# Designing a minibinder against a PilZ domain protein

The target is a PilZ domain protein from Geobacteraceae.

Target sequence: MTLSAYREVILSSKSDDEAAILAIFRDVFAREPNALFSLLNIYKELPICNNATIFDIKGKNIEFQATPLQIAAIANGTETIIQAPFFNMSVMGQMVYLDLPHQLVSLGKFSYAEVLIDKRNTVRVKLRIPLNVMLHADGKTIPGVVRDISLGGCSLTTLLGADLEAAEDLSLHIKILNEGKVVEIDVPAKVVRVGPGPPHDCAMMFQHTSESERILSVFIYQRQLEIIRELREKA

Starting binder sequence: GKKELIKRAKKLIKLIEKFKKEVNAIKDNPTEEQEKEIKDKMGYLLRELNIVRNSDKKLHLLAAILHVQILEIVVE

In silico complex, binder last:
Amino acid sequence: MTLSAYREVILSSKSDDEAAILAIFRDVFAREPNALFSLLNIYKELPICNNATIFDIKGKNIEFQATPLQIAAIANGTETIIQAPFFNMSVMGQMVYLDLPHQLVSLGKFSYAEVLIDKRNTVRVKLRIPLNVMLHADGKTIPGVVRDISLGGCSLTTLLGADLEAAEDLSLHIKILNEGKVVEIDVPAKVVRVGPGPPHDCAMMFQHTSESERILSVFIYQRQLEIIRELREKA
Amino acid sequence: GKKELIKRAKKLIKLIEKFKKEVNAIKDNPTEEQEKEIKDKMGYLLRELNIVRNSDKKLHLLAAILHVQILEIVVE
Repeated sequence: MTLSAYREVILSSKSDDEAAILAIFRDVFAREPNALFSLLNIYKELPICNNATIFDIKGKNIEFQATPLQIAAIANGTETIIQAPFFNMSVMGQMVYLDLPHQLVSLGKFSYAEVLIDKRNTVRVKLRIPLNVMLHADGKTIPGVVRDISLGGCSLTTLLGADLEAAEDLSLHIKILNEGKVVEIDVPAKVVRVGPGPPHDCAMMFQHTSESERILSVFIYQRQLEIIRELREKA
Repeated sequence: GKKELIKRAKKLIKLIEKFKKEVNAIKDNPTEEQEKEIKDKMGYLLRELNIVRNSDKKLHLLAAILHVQILEIVVE
């Protein structure tokens, strides 16, 4: 199961909540037409966040003037989180349309949302190609697949969740491409959670050596730049 | 305390804005020295950001956002 960055929250009803959110947008635009809103989208695990202003309000839809990168993230990423001091809770909206020549994006179908960011200390990336890894757990070898990774840990899918959950000493053997060369590292780790299965979706926390930290930092940094360049090409 | 962390985070945001202006001023092919200076300053900002991130869980989202914004500047 993929962990979601957002969770919809219903305070009254979907329609009542949407009406309340729209009333706030309308009040702010009338009184403070240049007010700043933070737009947040998750693109391949990276949080893309830039300021936007309301250009116009058309019925139940809000036209935001935003940066090209943010508009690309709205078009290609998750639903948009809208944050501003005018709201008591984060607001989630869906893209209705784009007007790229004028740097406008229309958002609608608003709801309240909770942002579920407190999962790791470090920025995660989605891997271009999932990594097949071998976990060494108390003398056993457990195959697994990693689809996203941070310096602090990763998510992993395996068929052998019970063996993993029981392990006290654990390391991941990872084969990655660093600066054009294949590099193999062993990363000491602990299990944070083993999901139901099989296949089991697991969360792992890394306990780096100096070597594993250095090598993985370079790999993750290069992947982060890759994702941002990719997103910019779509803007 | 907490007031100190907030002050540190605000200072870091200002340093990131200054960094953006410095990078934007280098529009054409940067010299080898300019590229090194950019990478050194980026490294400094990311290290300071990591200190803030590790000091308070409430700052994890802000730290992640600022981390990506620093990378956006460099990719530009």

The structures and outcomes described here are all computed, so every statement about binding is a prediction and not a measurement.

## Helix 3 and the C-terminus

What happens with proline in place of Ile65, in the binder's third helix?

Result: The mutant underperforms the starting design in silico by a wide margin. Ile65 rests against the target's Pro47 and Cys49, whereas the mutant yields no reliable model of the complex. Proline lacks the backbone NH that a helix needs, so it probably distorts helix 3 as well as removing a hydrophobic contact.

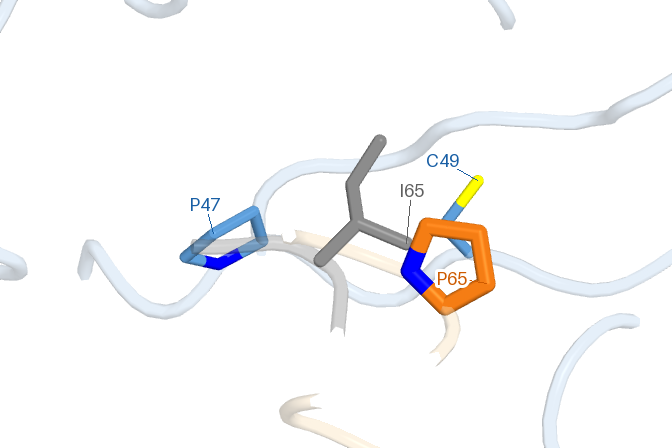
Proline in place of Ile65 near the target's Pro47 and Cys49, with the old side chain gray, the new one orange and target residues blue. The close-ups each come from a single predicted structure, whose polar contacts are dashed; only those that persist from model to model count as bonds in the text.

How does the binder fare with tyrosine in place of His67, on the same helix?

Result: The predicted effect is neutral, and the starting design remains the current lead. Both rings touch the target's Val123 and hydrogen-bond to its Gln224. Tyrosine also packs against Gln224, while the binder's Arg53 loses its packing with the target's Asn121. Either polar aromatic ring appears to serve here.

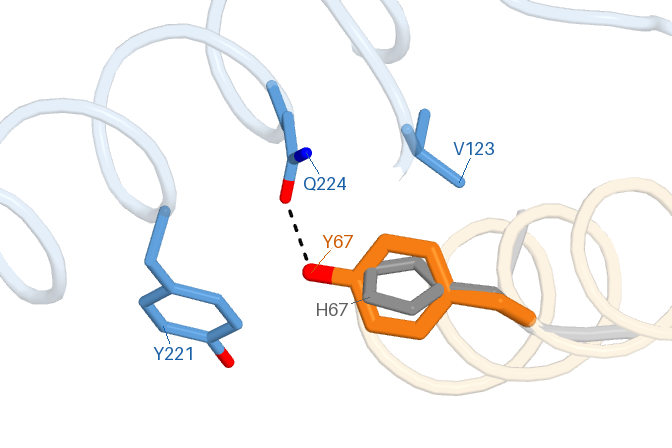
Tyrosine in place of His67, with the target's Val123, Tyr221 and Gln224.

What about glutamine in place of Glu76, the binder's C-terminal residue?

Result: This mutant is superior by the score and becomes the current lead. The substitution removes a negative charge while keeping nearly the same shape. Both residues merely graze the target's Arg232, so the contacts do not explain the gain.

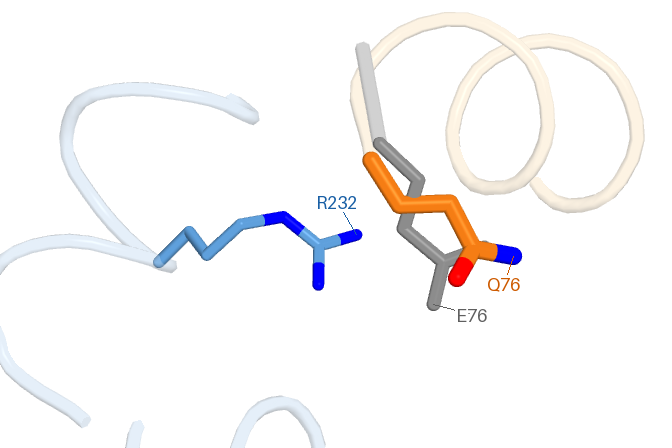
Glutamine in place of Glu76, beside the target's Arg232.

What follows from valine in place of Leu71, in helix 3?

Result: The substitution is computed to be strongly unfavorable. Leucine lies against Tyr221, Gln224, Leu225 and Ile228, along one face of a target helix. Valine keeps Gln224 and Leu225 but loses the others. It is still hydrophobic, but probably too short to fill the site, and its branching near the backbone suits a helix less well.

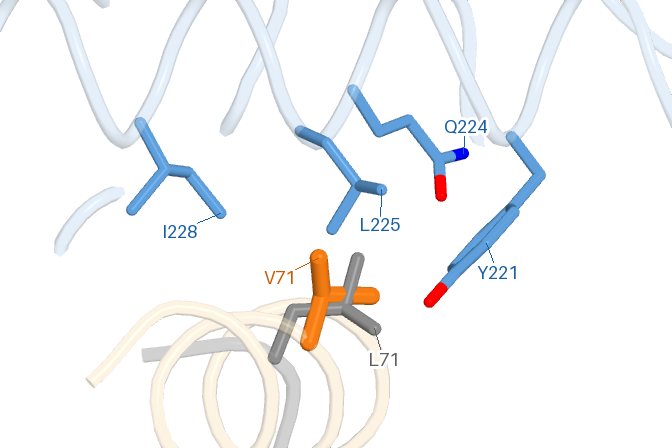
Valine in place of Leu71, facing the target's Tyr221, Gln224, Leu225 and Ile228.

How does tryptophan in place of Ala64, also in helix 3, compare?

Result: It is far inferior to the current lead by the score. Alanine only brushes the target's Pro47 and Val123, while tryptophan presses against both and also reaches Ile117, Arg120 and Thr122. More contact need not mean a better fit, and the large, rigid ring may crowd this part of the interface.

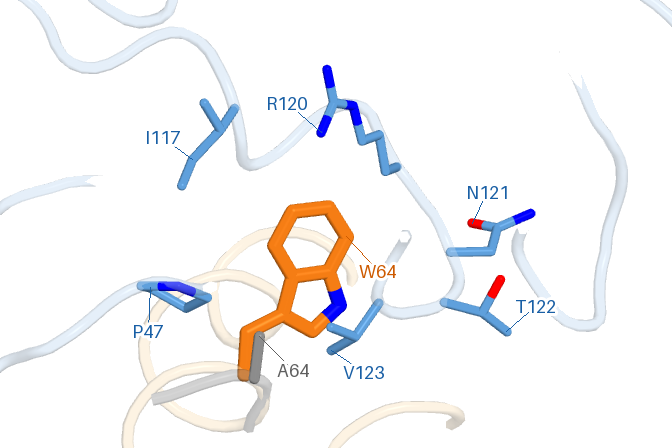
Tryptophan in place of Ala64, among the target's Pro47, Ile117, Arg120, Thr122 and Val123.

What does serine in place of the binder's Leu71 do?

Result: The predicted effect is strongly negative. Leucine's packing against the target's Tyr221, Gln224, Leu225 and Ile228 gives way to a complex that cannot be modelled with confidence. Serine is small and polar, a poor match for this largely nonpolar surface. Together with valine, it suggests that the position needs both hydrophobicity and reach.

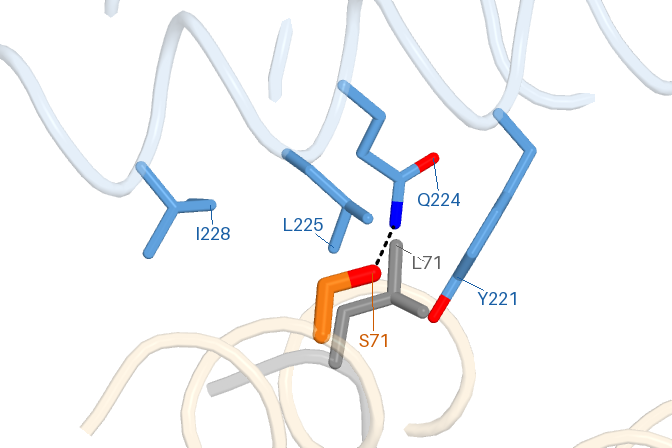
Serine in place of Leu71, with the target's Tyr221, Gln224, Leu225 and Ile228.

And threonine in place of Val68, midway along helix 3?

Result: The mutant outperforms the current lead in silico and takes over, carrying Thr68 alongside Gln76. Valine packs against the target's Leu46 and Pro47. Threonine, similar in shape but bearing a hydroxyl, instead hydrogen-bonds to the backbone of the target's Cys49, and the binder's Gln69 gives up its own bond to that backbone.

The binder also settles into a different position. Its Lys39 gains a hydrogen bond to the target's Gln222, its Met42 meets Leu225, and its Leu46 takes up packing against Tyr221, which its Leu71 leaves. The gain may come from the hydroxyl satisfying a backbone group on a target strand, from the wider rearrangement, or from both.

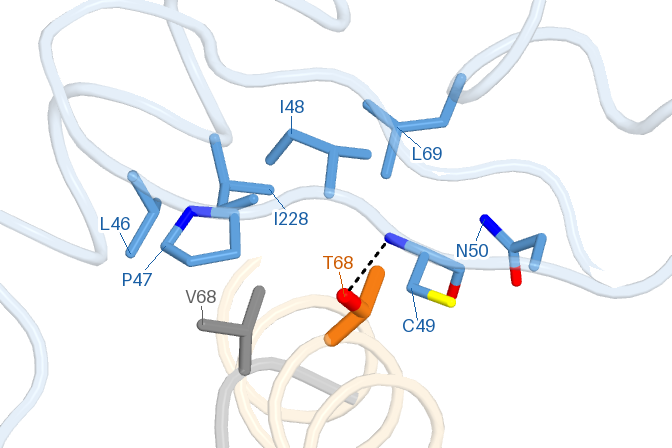
Threonine in place of Val68, near the target's Leu46, Pro47 and Cys49.

## Along helix 2

What is the effect of tyrosine in place of Arg53, in the binder's second helix?

Result: It is computed to be unfavorable. In the current lead, Arg53 hydrogen-bonds to the backbone of Arg120, in a target loop. Tyrosine packs against the neighboring Asn121 instead, and the binder's Asn50 loses its bond to the Asn121 backbone. A stiff ring seems a poor substitute for a long, flexible hydrogen-bond donor.

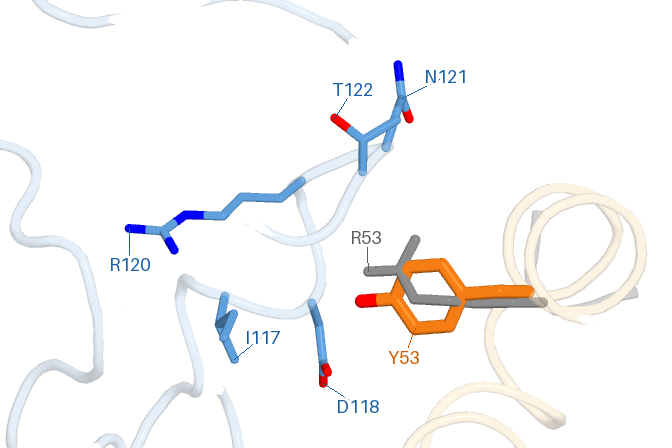
Tyrosine in place of Arg53, beside the target's Arg120 and Asn121.

How does arginine in place of Lys39, earlier in that helix, perform?

Result: The mutant is level with the current lead by the score and is not kept. Lysine hydrogen-bonds to the target's Gln222, which arginine hardly reaches. That bond appears dispensable, at least when a long, positively charged side chain remains.

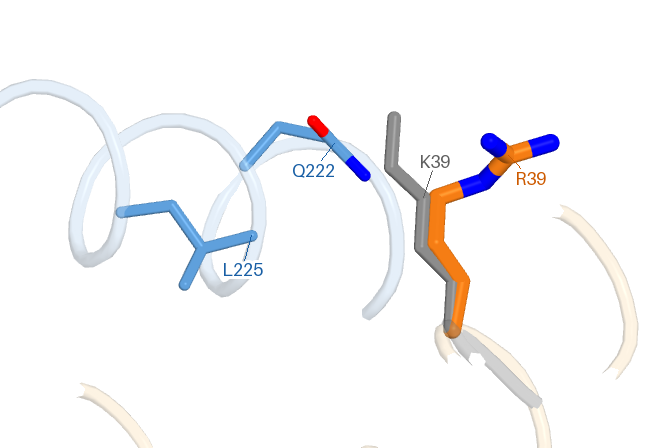
Arginine in place of Lys39, near the target's Gln222 and Leu225.

What comes of serine in place of Arg47, also in helix 2?

Result: This mutant underperforms in silico. Arginine makes only glancing contact with the target's Glu213, Ser217 and Tyr221, and serine retains just a light touch on Tyr221. The binder's Asn50 again loses its bond to the target's Asn121 backbone. Arginine may contribute through attraction to Glu213 or by stabilizing its own helix, though such faint contacts cannot settle the matter.

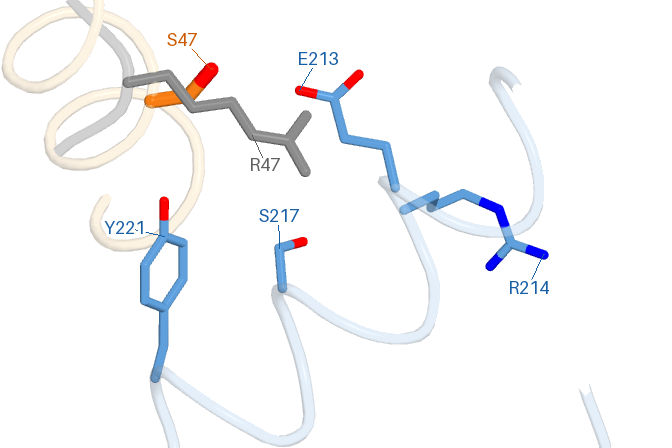
Serine in place of Arg47, with the target's Glu213, Ser217 and Tyr221.

## The C-terminus and the face of helix 3

What happens with tyrosine in place of Gln76, at the end of the binder?

Result: The predicted effect is negative. Tyrosine packs against the target's Arg232, which glutamine only skims. Aromatic rings often pair well with arginine, but the closer contact brings no benefit here, for reasons the contacts do not reveal.

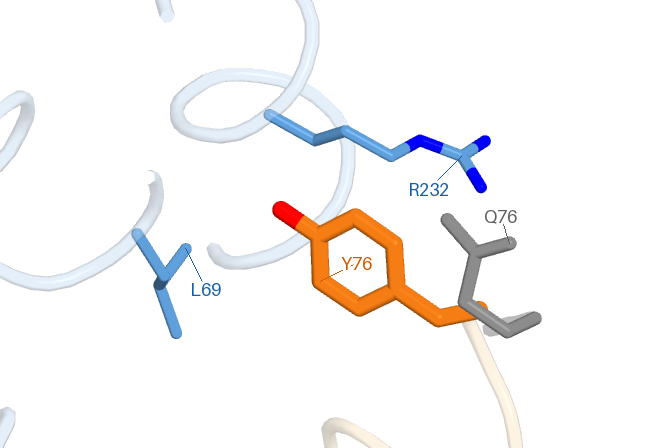
Tyrosine in place of Gln76, with the target's Leu69 and Arg232.

What about glutamate in place of Gln76, restoring the binder's original residue?

Result: The mutant is inferior by the score, so Gln76 stays. Contact with the target's Arg232 is marginal either way, and the opposite charges form no salt bridge in the model. The preference for glutamine thus holds with either valine or threonine at binder position 68, though its cause remains unclear.

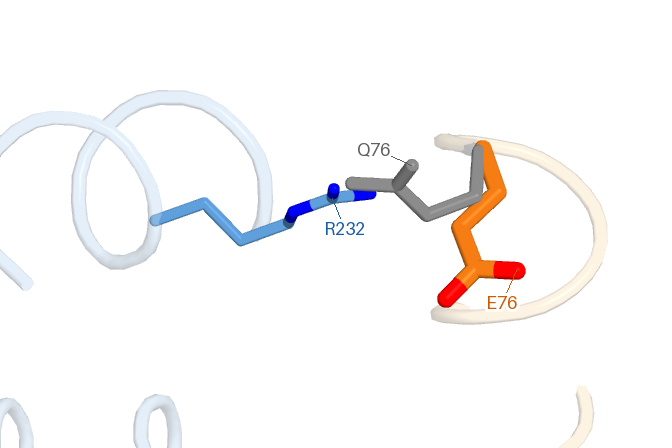
Glutamate in place of Gln76, beside the target's Arg232.

How does the current lead respond to leucine in place of Ala64, in helix 3?

Result: The substitution is computed to be about neutral and is not carried forward. Alanine now packs against the target's Cys49, and leucine extends this to Leu40 and Pro47. Meanwhile, the binder's His60 loses its hydrogen bond to the target's Asp118 backbone, which may offset the added packing. The site seems to accept moderate bulk, although the comparison with tryptophan is imperfect because that mutant predates the binder's shift.

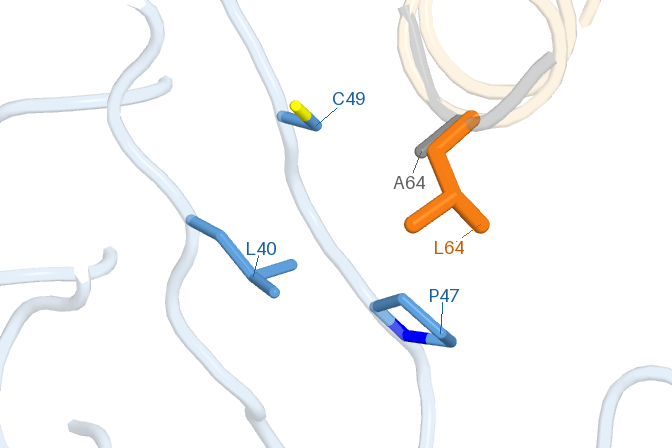
Leucine in place of Ala64, facing the target's Leu40, Pro47 and Cys49.

## Helix 2 and the start of helix 3

What does proline in place of Arg47 do, in the middle of helix 2?

Result: The mutant underperforms heavily in silico. Arginine's light contacts with the target's Glu213, Ser217 and Tyr221 vanish, and proline finds no stable partner. The binder moves, so that its Lys39, Met42 and Asn50 part from the target's Gln222, Leu225 and Asn121, respectively. Its His60 gains contacts with the target's Arg120 and Asn121, and its Thr68 with Pro47, without making up the loss. Proline probably disrupts the helix, which would explain why it costs more than serine.

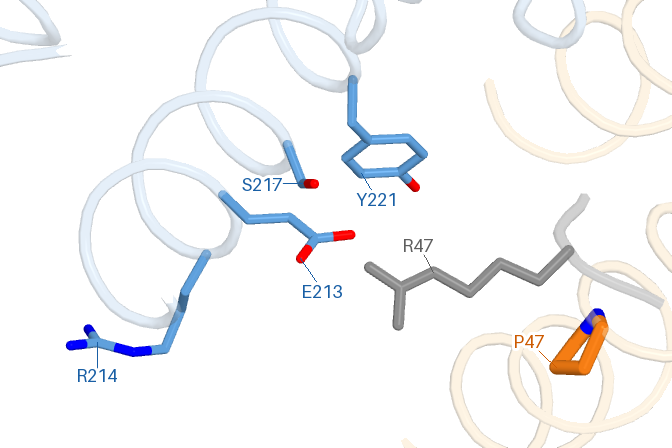
Proline in place of Arg47, with the target's Glu213, Ser217 and Tyr221.

What about alanine in place of the binder's neighboring Leu46?

Result: The predicted effect is negative and large. Leucine packs against the target's Tyr221, while alanine keeps no consistent contact. The binder shifts and again loses the interactions of its Lys39, Met42 and Asn50 with the target's Gln222, Leu225 and Asn121. Its Ile65 moves onto the target's Leu40 and Pro47, and its Thr68 onto Pro47. Since alanine suits helices well, the likely cause is the loss of a hydrophobic anchor for helix 2.

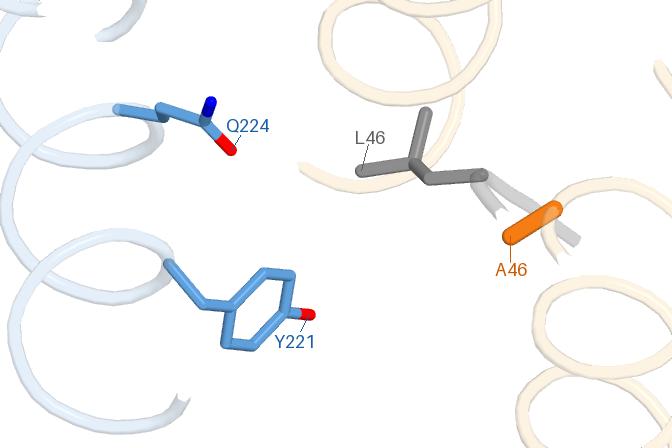
Alanine in place of the binder's Leu46, near the target's Tyr221 and Gln224.

How does asparagine in place of Arg53, in helix 2, compare?

Result: It is inferior to the current lead by the score. Arginine's bond to the target's Arg120 backbone is replaced by a faint contact with Asn121. The binder's Lys39, Asn50 and His60 also lose hydrogen bonds, to the target's Gln222 and the backbones of Asn121 and Asp118. Asparagine can donate hydrogen bonds but is probably too short. Both it and tyrosine point to a need for arginine's combination of reach, flexibility and donor groups.

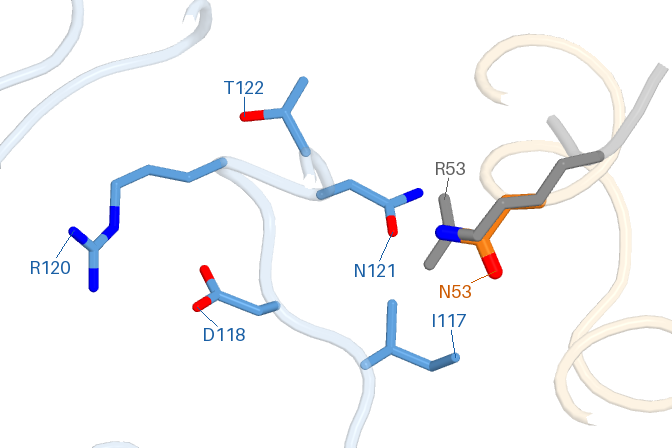
Asparagine in place of Arg53, beside the target's Arg120 and Asn121.

What follows from phenylalanine in place of His60, near the start of helix 3?

Result: The substitution is computed to be favorable, and this mutant becomes the current lead. Histidine packs against the target's Asp118 and hydrogen-bonds to both its side chain and its backbone. Phenylalanine gives up those bonds, keeps the packing and adds the target's Ile117, while the binder's Leu61 loses contact with the target's Ser38. Covering the nonpolar Ile117 may be worth more than polar bonds that must compete with water.

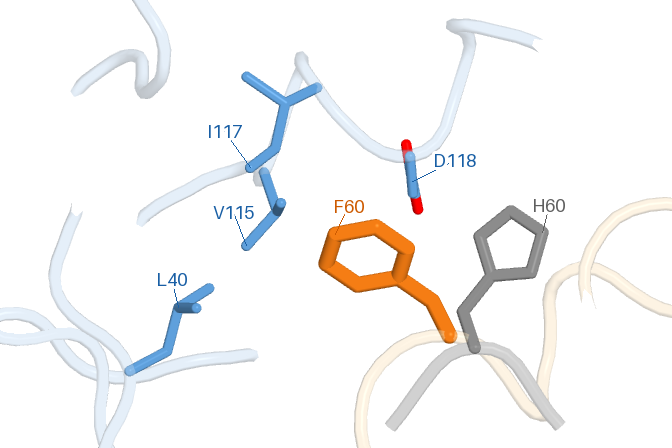
Phenylalanine in place of His60, with the target's Ile117 and Asp118.

What is the effect of glutamate in place of the binder's Asn50, in helix 2?

Result: The mutant performs about as well in silico as the current lead, which is retained. Asparagine hydrogen-bonds to the backbone of the target's Asn121, whereas glutamate only brushes Asn121, Thr122 and Val123. This bond also disappears in several unfavorable mutants, but the result here suggests that its loss alone does not explain them.

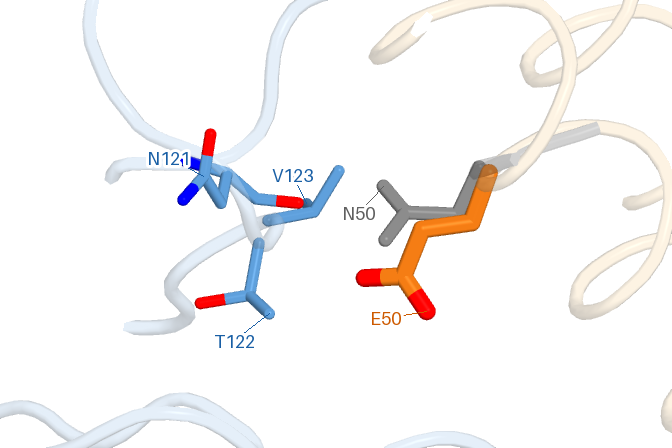
Glutamate in place of the binder's Asn50, near the target's Asn121, Thr122 and Val123.

## The interface as a whole

The best design overall has phenylalanine in place of His60, threonine in place of Val68 and glutamine in place of Glu76. It far outperforms the starting design in silico, and its interface is predicted with confidence.

Final binder sequence: GKKELIKRAKKLIKLIEKFKKEVNAIKDNPTEEQEKEIKDKMGYLLRELNIVRNSDKKLFLLAAILHTQILEIVVQ

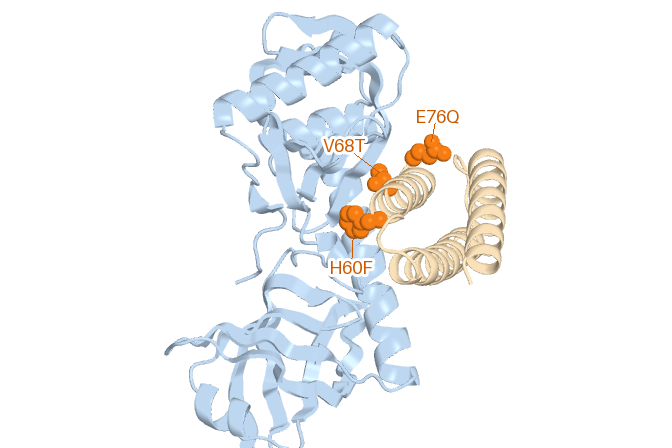
The whole final complex, with the target pale blue, the binder pale orange and the side chains that differ from the start as orange spheres.

The predictions favor substantial hydrophobic side chains against the target helix that runs through Tyr221, Leu225 and Ile228. The binder's Leu46 and Leu71 appear to be the main anchors, with Met42, Val74 and Val75 adding packing that no mutant tests directly. His67 bonds to the target's Gln224, a role tyrosine can also fill.

At the target's Cys49, the predictions favor threonine at binder position 68 for a backbone hydrogen bond, with Ile65 and an alanine or leucine at position 64 packing nearby. Around the target's Ile117 to Asn121, they favor a nonpolar ring at binder position 60 and a long donor, arginine, at 53. Arg47 and Gln76 are preferred for less evident reasons, while the binder's Lys39 and Asn50 each tolerate the polar replacement tried.

The models argue against proline within either contacting helix, smaller side chains at the leucine anchors and tryptophan at binder position 64. They also disfavor trading away Arg47 or Arg53, or ending the binder with glutamate or tyrosine.